# A nanobody against Immunity protein 70

The target is Immunity protein 70 from Sphingobacteriaceae, or possibly one domain of it. The binding site lies in loops that mix aromatic, aliphatic and charged side chains.

Target sequence: MTGLKVGPIFYGIGTGSFLHCFFSNIAYHLEGNRWGNIYPTLMNKLYKGNLPNGDINKAKKELEEIKERFKMIMPDQVIWDIENPEQRPPWGDKIAERITNLSNYFYTSDGKDLFDVLFTSFETALKVKKDVSITSL

Starting nanobody sequence: QVQLVQSGGGLVQAGGSLRLSCAASVRVEGAVFVGWYRQAPGKQRELVADIMSNGSTNYADSGKGRFTISRDNAKNTVYLQMNRLKPEDTAVYYCHAYYRSEGYEEAWGQGTQVTVSS

Backbone model:
Amino acid sequence: MTGLKVGPIFYGIGTGSFLHCFFSNIAYHLEGNRWGNIYPTLMNKLYKGNLPNGDINKAKKELEEIKERFKMIMPDQVIWDIENPEQRPPWGDKIAERITNLSNYFYTSDGKDLFDVLFTSFETALKVKKDVSITSL
Amino acid sequence: QVQLVQSGGGLVQAGGSLRLSCAASVRVEGAVFVGWYRQAPGKQRELVADIMSNGSTNYADSGKGRFTISRDNAKNTVYLQMNRLKPEDTAVYYCHAYYRSEGYEEAWGQGTQVTVSS
Repeated sequence: MTGLKVGPIFYGIGTGSFLHCFFSNIAYHLEGNRWGNIYPTLMNKLYKGNLPNGDINKAKKELEEIKERFKMIMPDQVIWDIENPEQRPPWGDKIAERITNLSNYFYTSDGKDLFDVLFTSFETALKVKKDVSITSL
Repeated sequence: QVQLVQSGGGLVQAGGSLRLSCAASVRVEGAVFVGWYRQAPGKQRELVADIMSNGSTNYADSGKGRFTISRDNAKNTVYLQMNRLKPEDTAVYYCHAYYRSEGYEEAWGQGTQVTVSS
């Protein structure tokens, strides 16, 4: 289980491949295949393993913009892996009718909206003055 | 594979009430969506109501104000309380759950007939 660690708190996400899928769609659709060109705080700090507390507000603004831009990207445009952009997600292409774009496409293994989990971890980290780290249990 | 076992339903007079139940084989609060669809003869299946994992509810206009969806996590069960039933509510009601985790992405219950007589 890969997730976000804020001090003693762990926010579960899923497999490392699933987390890579989320960031791959940012790079592919929003950054022209140039990893971190537009959203370096998320792509080059958080995803590289640690988001320093002093950068969390920047990461939050990046994430807000990403969520807004993902509204314009249809679910059939999702990629699994930017290194293999023709590869489809392991759960296939058929999805629930309620999922209408990439802003409501990504859910953790326990069914929570991935954007909400990220925002919650950022808010918690700001309150307790800690970094946000990617870790595996 | 998620299994959904429905109960409730039956024949009721217009103005009456019914409560539908749906028991899941896995944690119901882990579903991205869990709720109810219905299908009347000759019509397409339509959403009635669902609950997201965060507890948010959504209702189709046809039952809004008369139907209440709820979730009991301890019993792994979702309920649809249907009040002031109308003949137009006559349909087969299907429990539906959608999960993003490994395994199956969608599960459907076996269906429960609801018949509202005038």

All structures and binding effects here are computed, not measured. Numbering runs sequentially along each chain, without an antibody scheme, and residues belong to the nanobody unless marked as the target's. Each round makes replacements in the template, the best design so far, and is compared with it.

## Around the target's R98 and Y107

Are D50S and R100L likely to harm binding? Yes, the predicted harm is large. In the template, D50 forms a salt bridge with target R98, while R100 rests against target W91 and Y107 and hydrogen-bonds to the backbone of target Y105. The variant has no reliable pose, plausibly because serine lacks the charge and leucine the side-chain donors for those bonds.

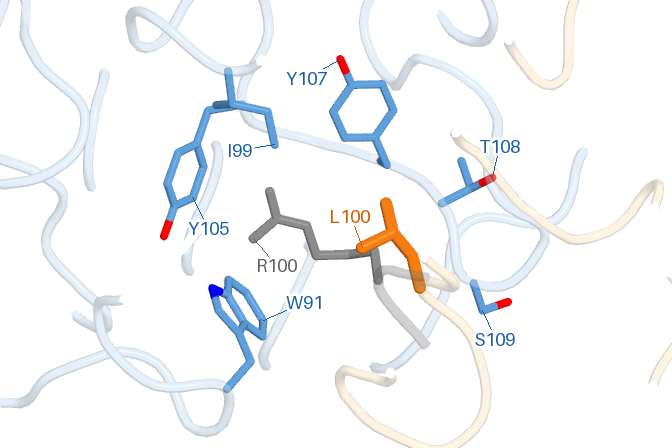
R100L overlaid on the template's pose near target W91, Y105 and Y107, with the old side chain gray, the new one orange and the target blue. Here and below, any dashes link polar atoms that lie close in one sampled model; some don't hold up in repeat predictions, and the text doesn't count them.

Are A31K and Y98F tolerated without loss of affinity? No, predicted affinity falls sharply, and no clear binding mode remains. A31 has no steady contact, whereas Y98 lies against target I95, A96 and I99. Phenylalanine keeps the ring, so the missing hydroxyl or the added lysine may be responsible.

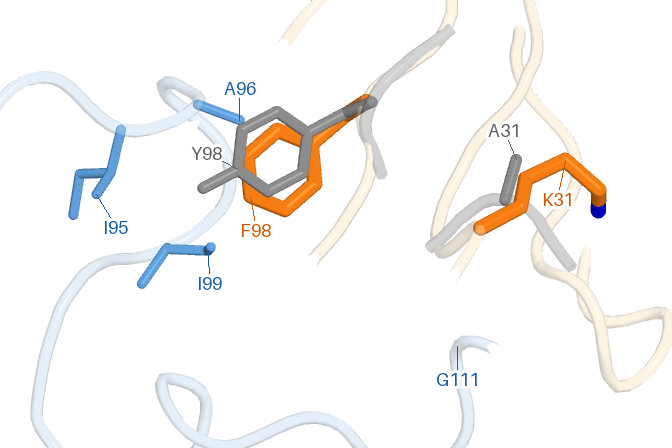
Y98F and A31K overlaid on the template's pose near target I95, A96, I99 and G111.

Do A31V and F33W improve recognition of the target? No, modelled recognition is far worse. F33 fits against target A96, R98 and I99, but the variant cannot be placed with confidence. Both replacements add bulk, which may crowd the interface or distort CDR1.

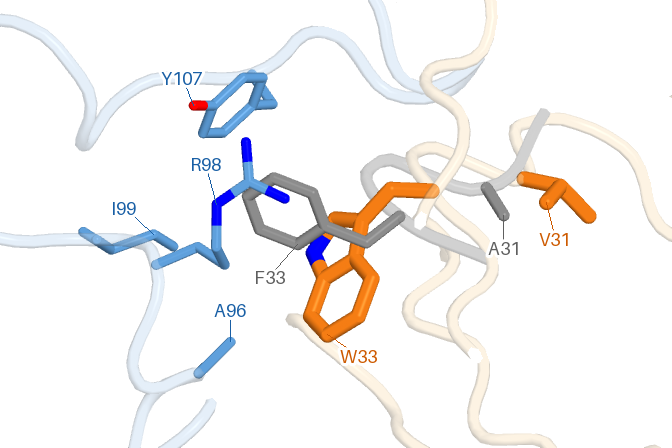
F33W and A31V overlaid on the template's pose near target A96, R98 and I99.

Should F33Y with D50E be expected to hurt binding? Yes, a severe loss is predicted, with no dependable pose. Both original residues meet target R98, so even an extra hydroxyl and a slightly longer acid could upset the fit around that arginine.

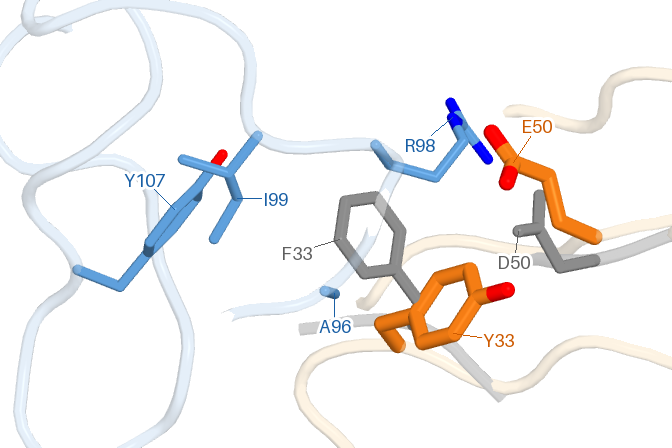
F33Y and D50E overlaid on the template's pose near target A96, R98 and I99.

Can the template take R27E and D50E without losing affinity? No, computed affinity drops steeply, and placement becomes uncertain. R27 has no lasting target contact, which casts suspicion on the D50 salt bridge, although the charge reversal at 27 could act indirectly.

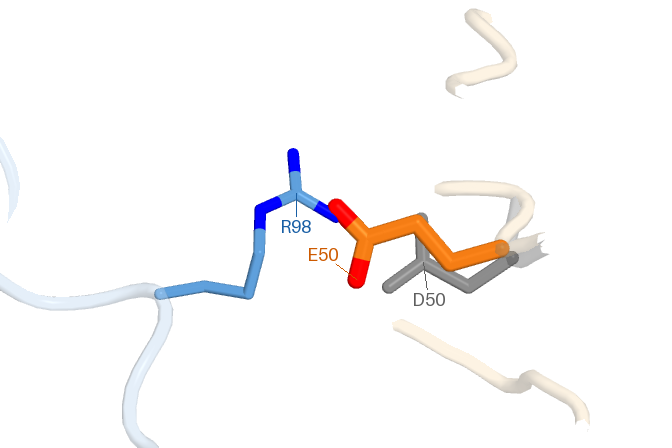
D50E overlaid on the template's pose beside target R98.

Do Y98H and R100H confer better recognition? No, predicted recognition worsens greatly, leaving no convincing pose. Histidine is shorter than either original residue. It may cover target I95, A96 and I99 less well than tyrosine and miss the backbone of target Y105 that arginine reaches.

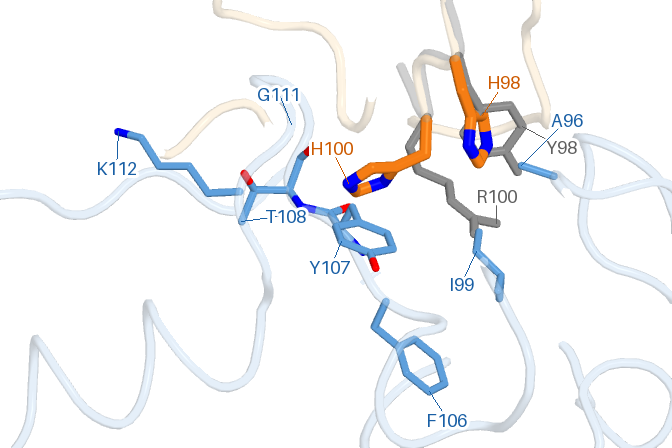
R100H and Y98H overlaid on the template's pose near target A96, I99 and Y107.

Are D50E and S101R likely to be harmful? Yes, likely very harmful. D50 pairs with target R98 and S101 only grazes target S109, while the variant's contacts are unresolved. Every design with D50E fares badly, suggesting that the acid's length matters, though this replacement never appears alone.

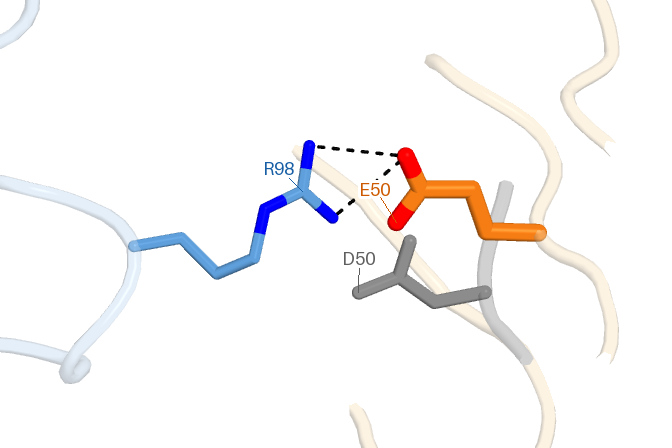
D50E beside target R98.

Is affinity preserved with F33M and E105D? No, a large loss is predicted, and the pose is uncertain. E105 has no steady contact, so the likelier cause is trading the flat F33 ring for a flexible chain against target A96, R98 and I99.

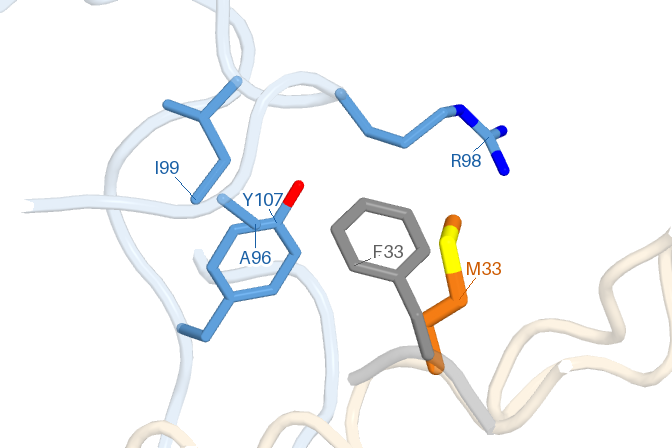
F33M overlaid on the template's pose near target A96, R98 and I99.

## The target's D110, W91 and the loop between

Do G30N and E105I improve recognition? Yes, predicted recognition improves. G30 only brushes target D110 and G111, whereas N30 settles against target D110. Unlike the glutamate before it, I105 meets target W91, whose ring suits a nonpolar neighbor. F33 loses its contact with target I99. Either new contact could explain the gain, and both replacements enter the template.

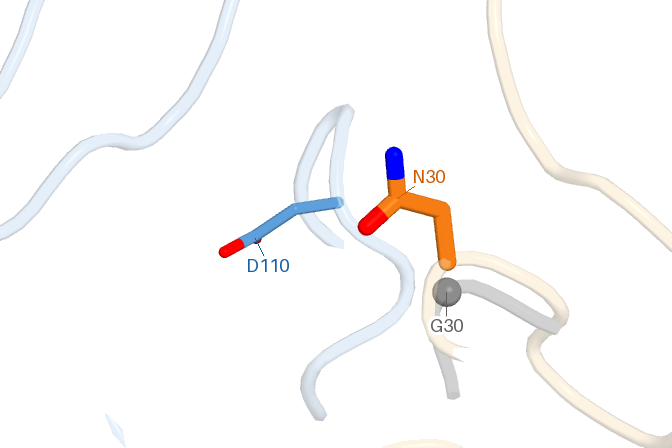
G30N beside target D110.

Are S53Y and R100D likely to damage binding? Yes, the computed damage is large, and no trustworthy pose emerges. S53 now hydrogen-bonds to the backbone of target D110 and sits against target G111, where tyrosine may not fit. Aspartate at 100 lacks arginine's reach across target W91 and Y107 and its donors for the backbone of target Y105.

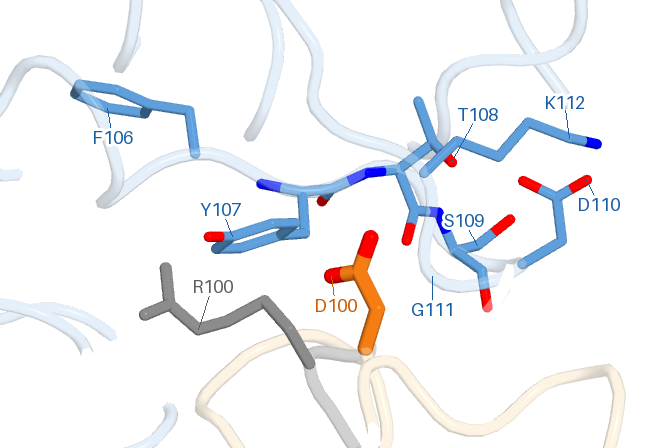
R100D overlaid on the template's pose near target Y107, S109 and D110.

Are F33E and Y98R tolerated? No, modelled affinity is far lower, with no settled pose. The two original rings together cover target I95, A96, R98 and I99. Charged side chains probably suit this largely nonpolar patch poorly, despite its arginine.

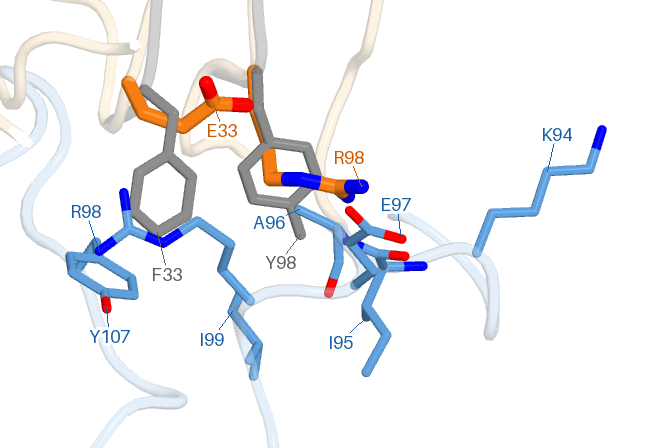
Y98R and F33E overlaid on the template's pose near target I95, A96, R98 and I99.

Do E29Y, M52K and Y99W enhance recognition? No, it is predicted to be much worse. Position 29 loses a faint contact with target D110, position 52 goes from grazing target Y107 to grazing target R98, and position 99 still has no steady partner. N58 leaves target R98, and the S53 hydrogen bond shifts from the backbone of target D110 to that of target G111. Repulsion between the new lysine and target R98 is one possible cause.

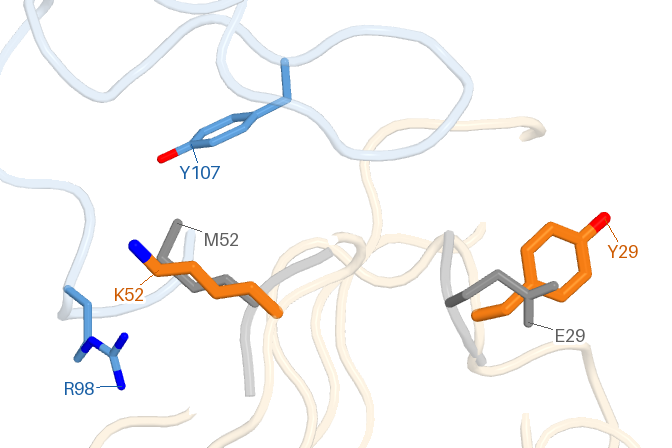
M52K and E29Y with target R98 and Y107.

Are D50S and S101T likely to weaken binding? Yes, the predicted weakening is severe, and the variant has no clear placement. S101 scarcely reaches target S109, but D50 both presses against target R98 and pairs with its charge. Losing that salt bridge is the simpler explanation.

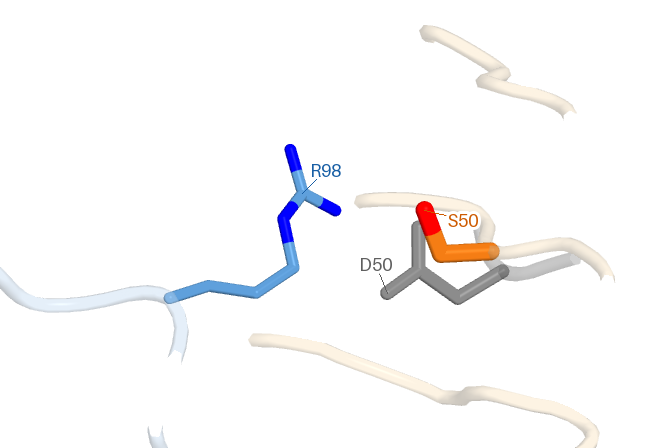
D50S overlaid on the template's pose beside target R98.

Can E29Y, V34I and I105G be made without loss of affinity? Yes, and predicted affinity even improves. Y29 skims target D110 as E29 does, and position 34 has no steady contact before or after. G105 gives up target W91, while F33 regains target I99. These contacts do not clearly explain the gain, but isoleucine at 105 appears dispensable. All three replacements carry forward.

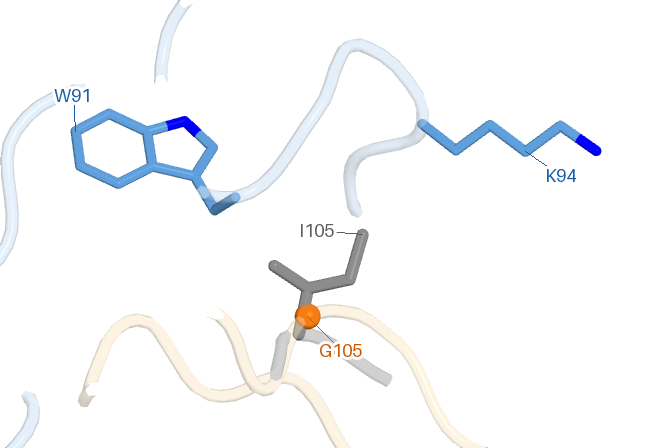
I105G with target W91 and K94.

## CDR2, CDR3 and their neighbors

Do S53L and S101R give better recognition? No, computed recognition is far poorer, with no reliable pose. In this template, S53 lies against target G111 and S101 against target S109. Larger side chains may lack room so close to the target's loop.

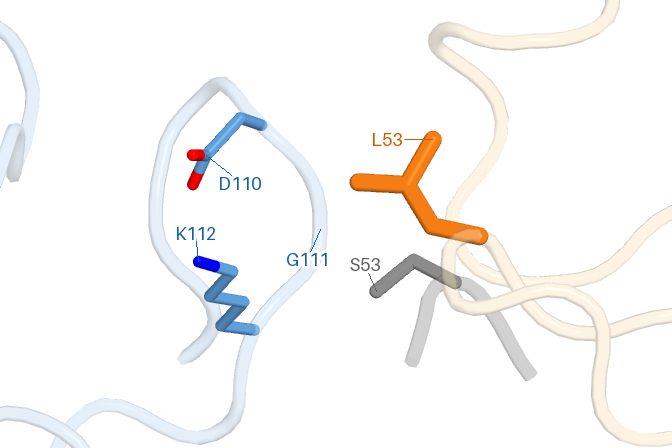
S53L near target D110, G111 and K112.

Are N54S and Y104G likely to harm binding? No, they are predicted to be beneficial, and both join the template. Neither position has a steady target contact before or after, so contacts do not explain the result. A change in loop shape or flexibility is possible.

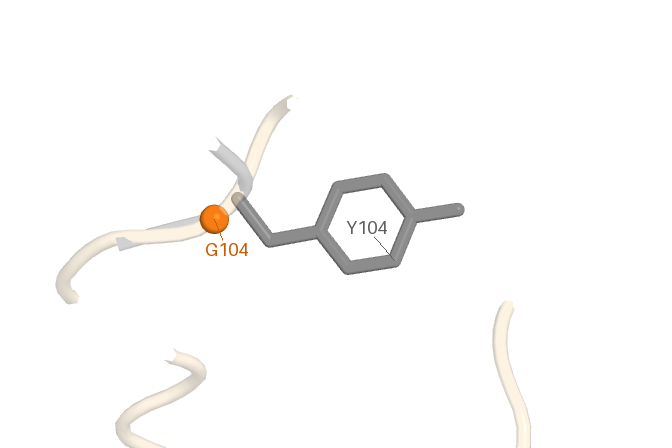
Y104G, with no target residue close enough to be drawn.

Does affinity survive F33E, N58K and H96F? No, predicted affinity falls heavily, and the new contacts cannot be assigned. In the template, F33 covers target A96, R98 and I99, N58 leans on target R98, and H96 just reaches target A96. Losing the ring at 33 and placing lysine beside an arginine could both contribute.

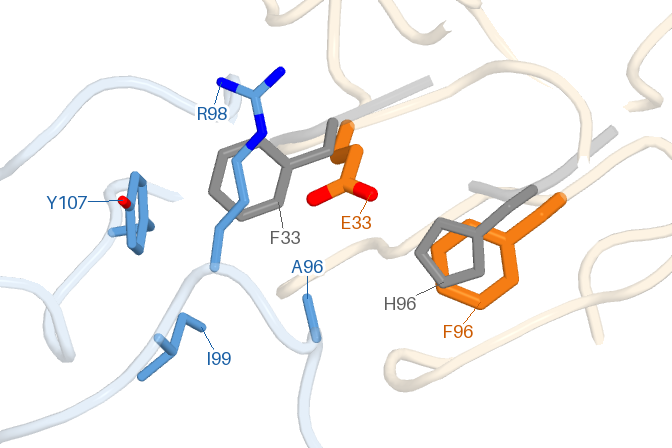
F33E and H96F near target A96, R98 and I99.

## The whole interface

The best design carries E29Y, G30N, V34I, N54S, Y104G and E105G relative to the start. It is predicted to bind far better, with a confidently modelled interface.

Final sequence: QVQLVQSGGGLVQAGGSLRLSCAASVRVYNAVFIGWYRQAPGKQRELVADIMSSGSTNYADSGKGRFTISRDNAKNTVYLQMNRLKPEDTAVYYCHAYYRSEGGGEAWGQGTQVTVSS

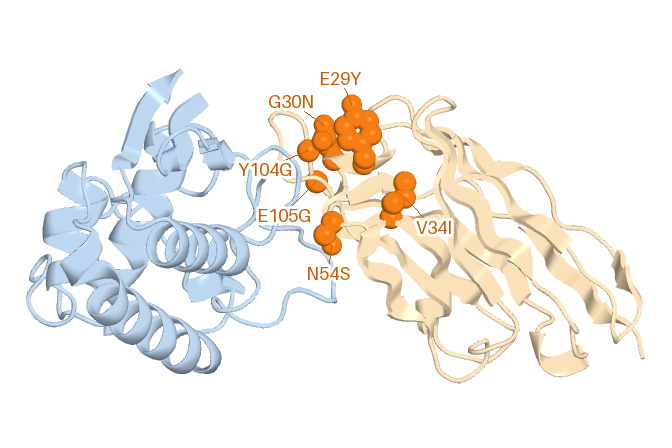
The final complex, with the target pale blue, the nanobody pale orange and side chains that differ from the start as orange spheres.

The predictions favor aromatic rings, F33 and Y98, over the patch formed by target I95, A96 and I99. They favor a short acid, D50, paired with target R98 and flanked by F33 and N58. The long R100 lies against target W91, Y105 and Y107 and hydrogen-bonds to the backbone of target Y105.

Modest side chains suit the stretch around target D110 and G111: N30 meets the aspartate, S53 bonds to its backbone, and V32 touches target Y107 and G111. The framework also takes part in the final model, with Y37 against target E97 and R45 forming a salt bridge to it.

Because replacements always come in groups, each positional preference is an inference. The predictions disfavor designs that alter F33, D50, Y98 or R100, even conservatively, put bulk at 53, or bring lysine near target R98. They favor keeping that core intact and adjusting its periphery, though not every peripheral change helps.